Engineer: The target is the sulfurtransferase complex subunit TusB from Acinetobacter qingfengensis.

Target sequence: MQNFDQLFILQCNYHRITKMLDELTAIAEHTAQIVLIEDAVFALNHPKIAAFKNIAILSSDAHLLSTPIESTVRYIDYDELADFIAHAKKVITWK

Starting nanobody, numbered sequentially: QVQLQESGGGLVQAGGSLRLSCAASGSTLSDYGVGWYRQAPGKEREFVAGISFYGSTKYADSVKGRFTISRDNDTVYLQMNSLKPEDTAVYYCAASRVSSSGAKGEYDYWGQGTQVTVSS

Analyst: Every structure here, and every gain, loss or lack of change, is computed rather than measured.

Engineer: The binder's Gly102, in CDR3, has no steady contact with the target. What does G102S do?

Analyst: It is predicted to be tolerated, with no real change. Serine rests against the target's Asp79 and hydrogen-bonds to it, perhaps only repaying the cost of displacing water. The starting design remains the running best.

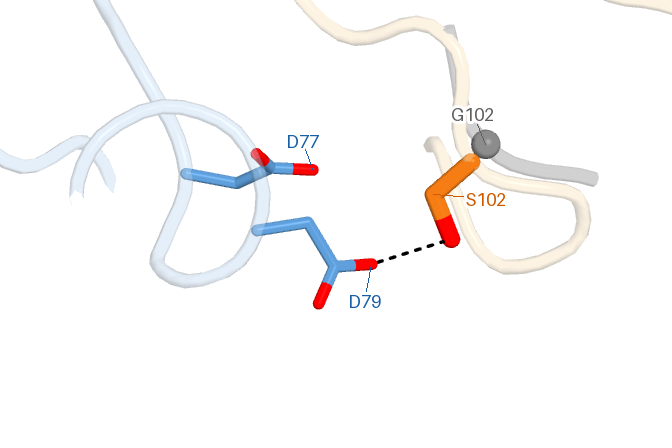
G102S beside the target's Asp77 and Asp79, with the old side chain gray, the new one orange and target residues blue. In every panel, a dashed line is a polar contact in that particular model; only those that persist from model to model count as bonds in the text.

Engineer: In CDR2, Ser52 hydrogen-bonds to the target's Glu80. How does S52K fare?

Analyst: Predicted affinity decreases sharply, and no reliable binding arrangement emerges. Lysine's charge complements glutamate, but it is probably too long for a spot that suits a small hydroxyl. Ser52 stays.

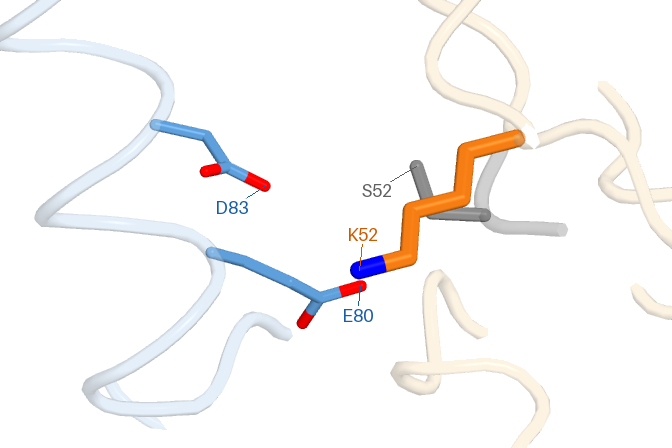
S52K with the target's Glu80 and Asp83.

Engineer: What about G55L, where the CDR2 glycine only grazes the target's Met1?

Analyst: The modelled interface improves, making this the running best. Leu55 forms a backbone-to-backbone hydrogen bond with Met1. Since the side chain doesn't make that bond, leucine may help by settling the loop's shape.

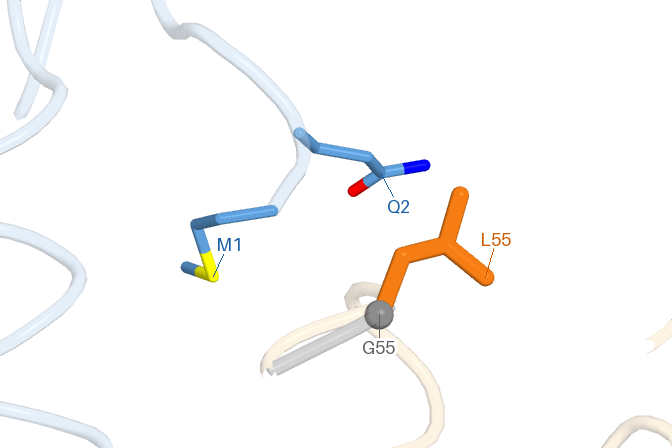
G55L with the target's Met1 and Gln2.

Engineer: Tyr54 lies against the target's Met1, Arg74, Glu80 and Phe84, and its backbone bonds to that of Gln2. What happens with Y54W?

Analyst: The replacement is predicted to be damaging, so tyrosine stays. Tryptophan keeps those contacts and adds packing against the target's Gln2, Phe4 and Ile76. The contacts don't explain the loss, though the larger ring may fit less comfortably.

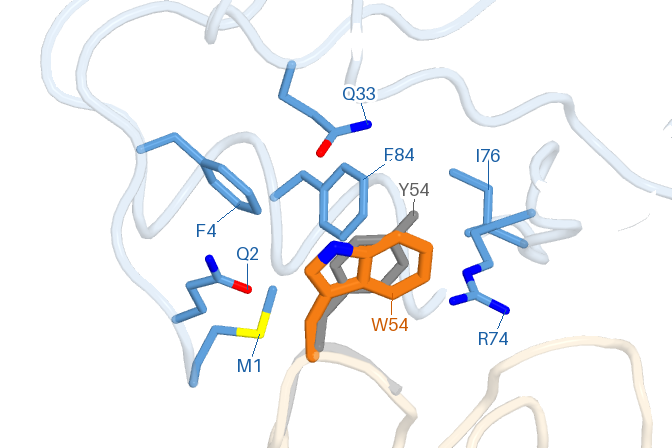
Y54W among the target's Met1, Gln2, Phe4, Arg74, Ile76 and Phe84.

Engineer: Ser56, also in CDR2, hydrogen-bonds to the target's Asp83. And S56Y?

Analyst: Predicted affinity increases, and this becomes the running best, carrying Leu55 and Tyr56. The tyrosine packs against the target's Met1, Gln2, Glu80, Asp83, Phe84 and His87, and hydrogen-bonds to Gln2's backbone. The binder's Tyr54 gains packing on Gln2, while Leu55 loses its bond to Met1. Covering the surface between the target's N-terminus and helix probably outweighs the bonds given up.

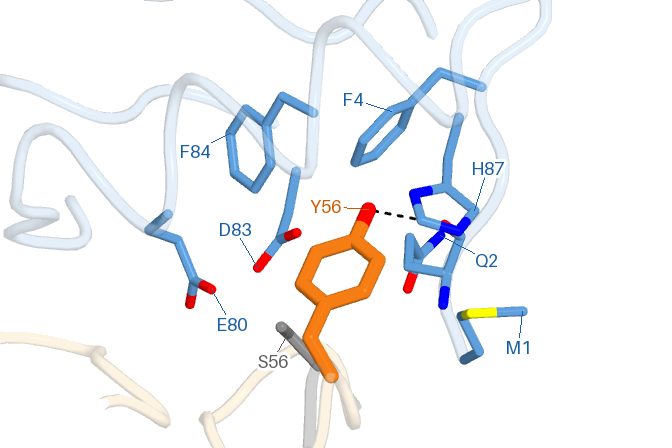
S56Y with the target's Met1, Gln2, Glu80, Asp83, Phe84 and His87.

Engineer: Leu55 now just brushes the target's Met1. Does L55I matter?

Analyst: The modelled interface deteriorates greatly, leaving no dependable pose, so leucine is kept. So slight a contact can't account for that. Isoleucine branches next to the backbone, and may strain a loop shape that glycine and leucine both allow.

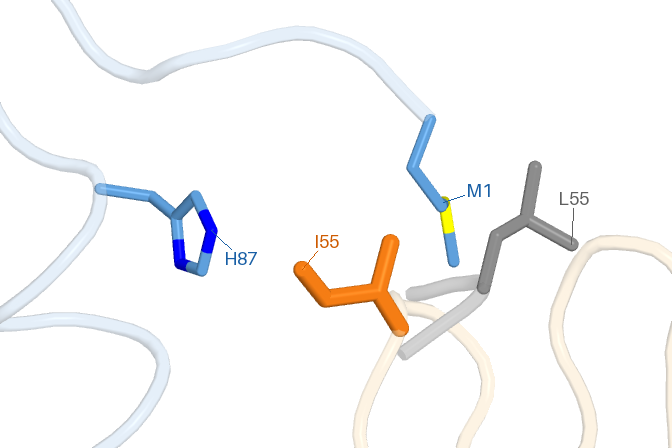
L55I near the target's Met1 and His87.

Engineer: Lys104 in CDR3 makes marginal contact with the target's Asp79. What comes of K104R?

Analyst: Predicted affinity is essentially unchanged, as is the running best. Arginine forms a salt bridge with Asp79, but such pairs may yield little when water competes for both charges.

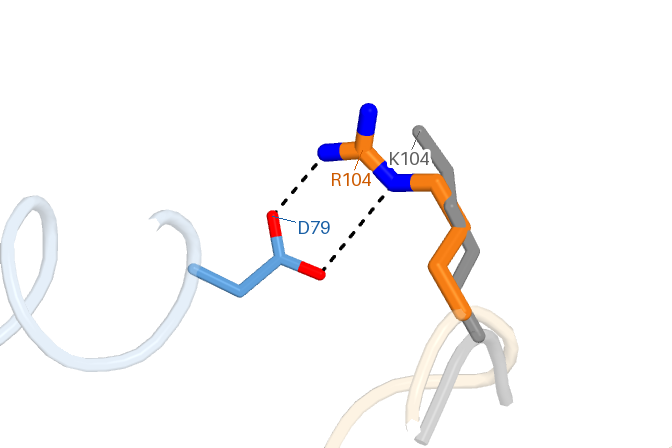
K104R with the target's Asp79.

Engineer: Suppose F53Y, K58R, G102S and K104R come together. Phe53 rests on the target's Arg74, Lys58 and Lys104 skim its Asp83 and Asp79 respectively, and Gly102 has no steady partner.

Analyst: The combination is predicted to be advantageous, and all four enter the running best. Tyr53 still rests on Arg74, Arg58 forms a salt bridge with Asp83, and Ser102 and Arg104 engage Asp79 as they did singly. The binder's Val98 also picks up packing on the target's Asp77. Better pairing with this acidic surface is a plausible reason, but no single replacement can be credited, and the latter two were neutral alone.

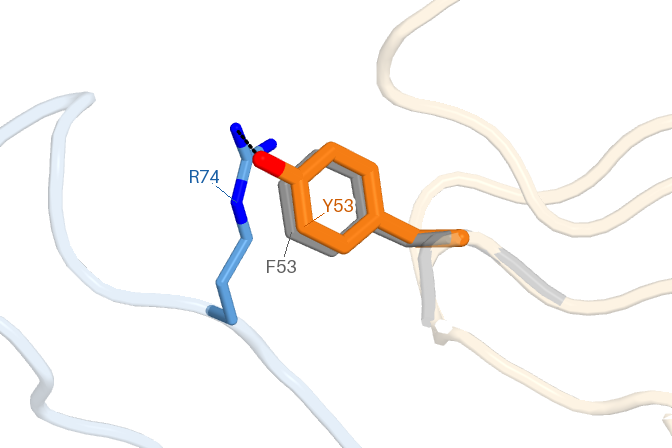
F53Y against the target's Arg74.

Engineer: Back at Ser52 and its hydrogen bond to the target's Glu80, what does S52D do?

Analyst: It is predicted to be severely damaging, with no trustworthy pose, and serine stays. Aspartate would likely repel Glu80. Given the lysine result too, this position appears to need something small and uncharged.

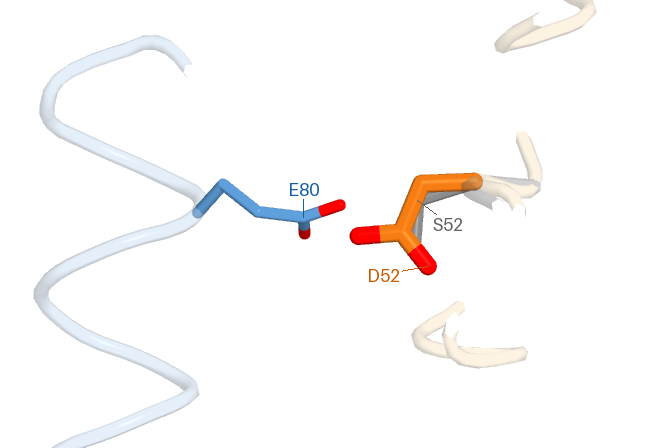
S52D laid onto the earlier design's pose, with the target's Glu80.

Engineer: Take Y54P, L55I, Y56Q and S99Y. Both tyrosines contact the target's Gln2, Glu80 and Phe84, and Leu55 grazes its Met1. Ser99, in CDR3, hydrogen-bonds to Glu80 and, backbone to backbone, to the target's Tyr75.

Analyst: Predicted affinity decreases steeply, so the running best stands. The complex has no convincing arrangement. Losing two aromatic rings and crowding the serine's site could both hurt, and L55I was already harmful alone, so the blame can't be divided.

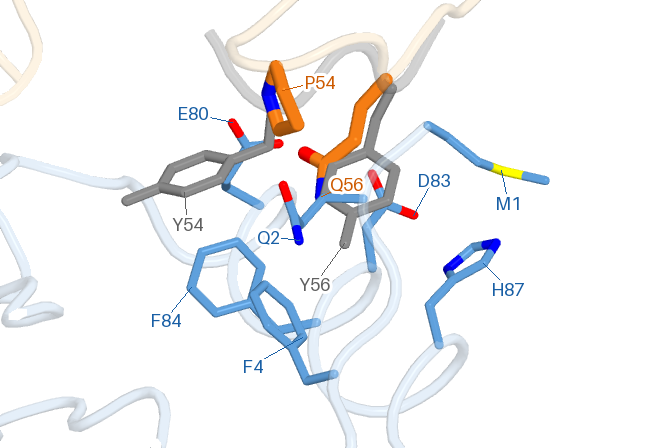
Y56Q and Y54P laid onto the earlier design's pose, near the target's Met1, Gln2, Glu80, Asp83, Phe84 and His87.

Engineer: What about S99G alone, at the serine bonded to the target's Tyr75 and Glu80?

Analyst: The modelled interface deteriorates markedly, and Ser99 is retained. Glycine makes only faint contact with Glu80, and both hydrogen bonds vanish. Glycine could in principle keep the backbone bond, which suggests that the serine hydroxyl also holds the loop in position.

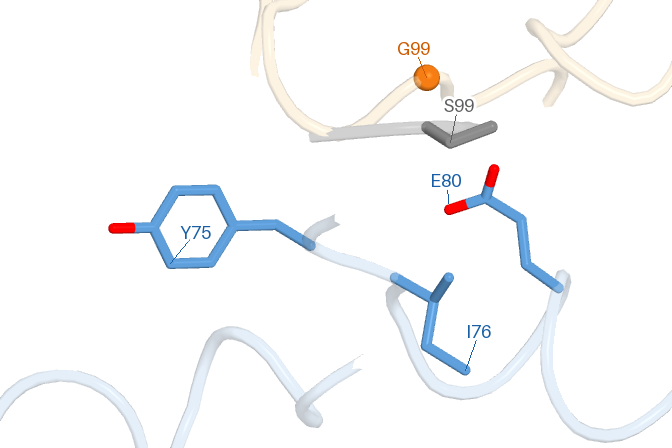
S99G with the target's Tyr75, Ile76 and Glu80.

Engineer: How do D31K, Y53H, Y54F and L55K fare together? Asp31, in CDR1, has a salt bridge with the target's Arg74, which Tyr53 and Tyr54 also lean on, while Leu55 brushes its Met1.

Analyst: This design is predicted to be highly damaging and is not kept. Its placement on the target is uncertain. Lys31 would put a positive charge beside Arg74, which may contribute, but it isn't separated from the CDR2 replacements.

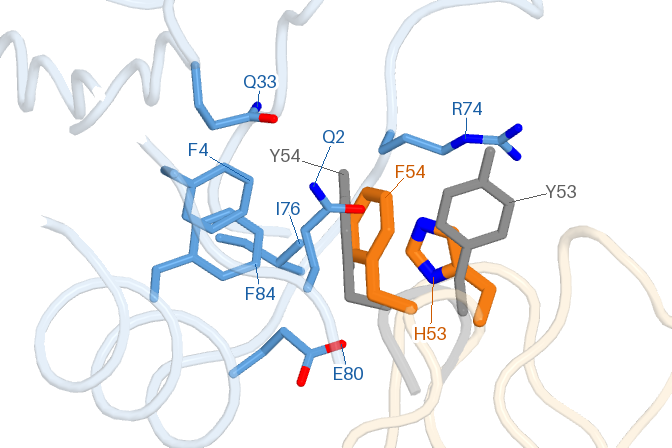
Y54F and Y53H laid onto the earlier design's pose, near the target's Gln2, Arg74, Glu80 and Phe84.

Engineer: Val98 in CDR3 sits against the target's Ser59, Tyr75, Ile76 and Asp77. What is the effect of V98K?

Analyst: There is a large decrease in predicted affinity, and no credible pose. Despite the nearby aspartate, the site seems to prefer a compact nonpolar group to a long charged one. Valine stays.

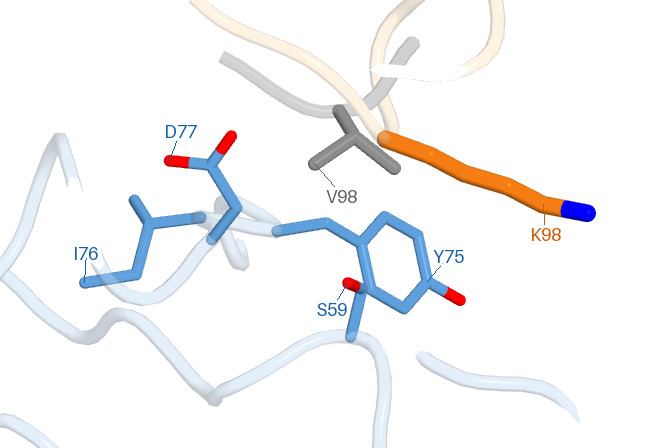
V98K laid onto the earlier design's pose, with the target's Ser59, Tyr75, Ile76 and Asp77.

Engineer: L55G, Y56S, R58K and S102G restore starting residues. On the target, Leu55 grazes Met1, Tyr56 spans the N-terminus and helix, Arg58 pairs with Asp83, and Ser102 bonds to Asp79. What follows?

Analyst: The modelled interface deteriorates badly, and the running best holds. No pose is well defined. Undoing the gains at positions 55 and 56 probably contributes, though that doesn't explain why a design so close to the starting one loses its pose.

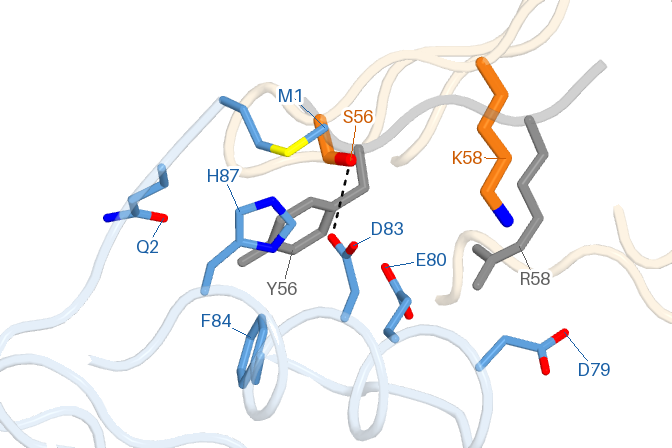
Y56S and R58K with the target's Met1, Gln2, Asp79, Glu80, Asp83, Phe84 and His87.

Engineer: And Y53F, Y56S, V98P and S102G? Tyr53 touches the target's Arg74, Tyr56 covers its patch around Phe84, Val98 meets its Tyr75 and Ile76, and Ser102 bonds to its Asp79.

Analyst: Together they are predicted to be very damaging, so none is carried forward. The binder finds no reliable placement. Serine would give up Tyr56's broad packing, and proline could distort the backbone beside the binder's Ser99, but neither effect is isolated here.

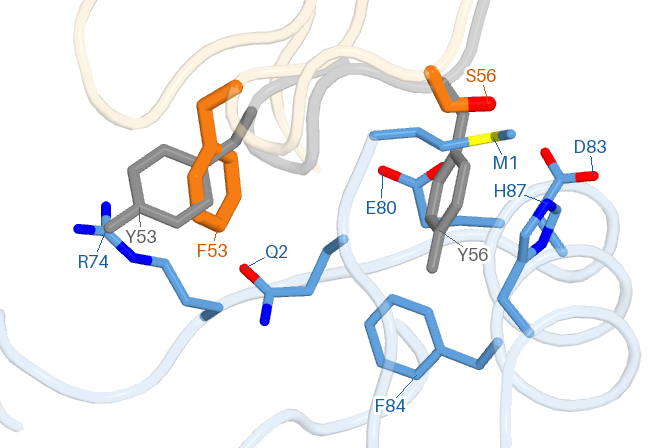
Y56S and Y53F laid onto the earlier design's pose, near the target's Met1, Gln2, Arg74, Glu80, Asp83, Phe84 and His87.

Engineer: Consider D31E, Y54V, R97M and S99F. Asp31 and Tyr54 both contact the target's Arg74. Arg97, in CDR3, skims the target's Tyr75, and Ser99 bonds to that residue and Glu80.

Analyst: Predicted affinity decreases heavily, leaving the running best in place. Again the pose is unresolved. Glutamate preserves the charge at position 31, so the lost ring at 54 and the bulk at 99 are likelier causes, though unproven.

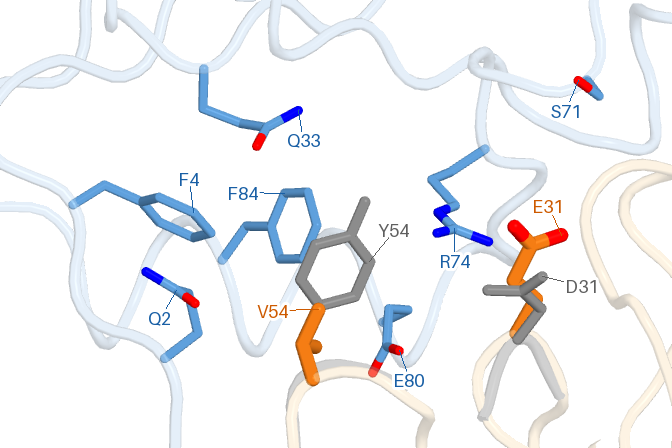
Y54V and D31E laid onto the earlier design's pose, near the target's Gln2, Arg74, Glu80 and Phe84.

Engineer: Which design is best overall?

Analyst: The one carrying F53Y, G55L, S56Y, K58R, G102S and K104R. Its modelled interface is confidently placed and far better than the starting one.

Final sequence: QVQLQESGGGLVQAGGSLRLSCAASGSTLSDYGVGWYRQAPGKEREFVAGISYYLYTRYADSVKGRFTISRDNDTVYLQMNSLKPEDTAVYYCAASRVSSSSARGEYDYWGQGTQVTVSS

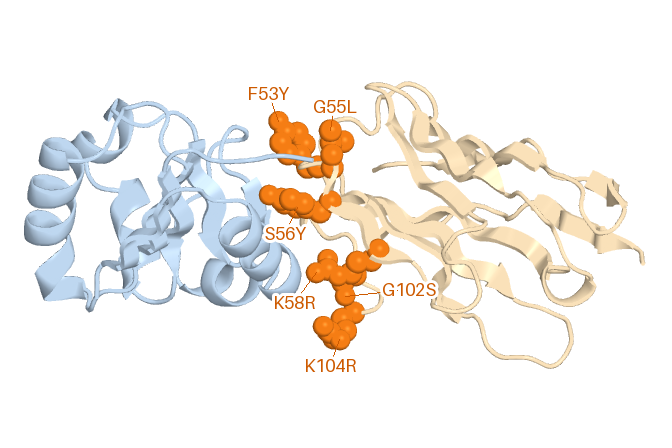
The whole final complex, with the target pale blue, the binder pale orange and side chains that differ from the start as orange spheres.

Engineer: What does this target want from a binder?

Analyst: The predictions favor tyrosines at binder positions 54 and 56, covering the target's N-terminus and the helix face around Phe84, with leucine between them. They favor small hydroxyls at 52 and 99 for the target's Glu80, and a compact nonpolar residue at 98 against its Tyr75 and Ile76.

Around that core, the binder's Asp31 and Tyr53 meet the target's Arg74, Ser100 bonds to Asp77, Arg58 pairs with Asp83, and Ser102 and Arg104 engage Asp79, though none of these has shown a benefit on its own.

The predictions argue against either charge at 52, tryptophan at 54, isoleucine at 55, lysine at 98 and glycine at 99. Although this surface is acidic, fit appears to matter more than added positive charge or extra contacts.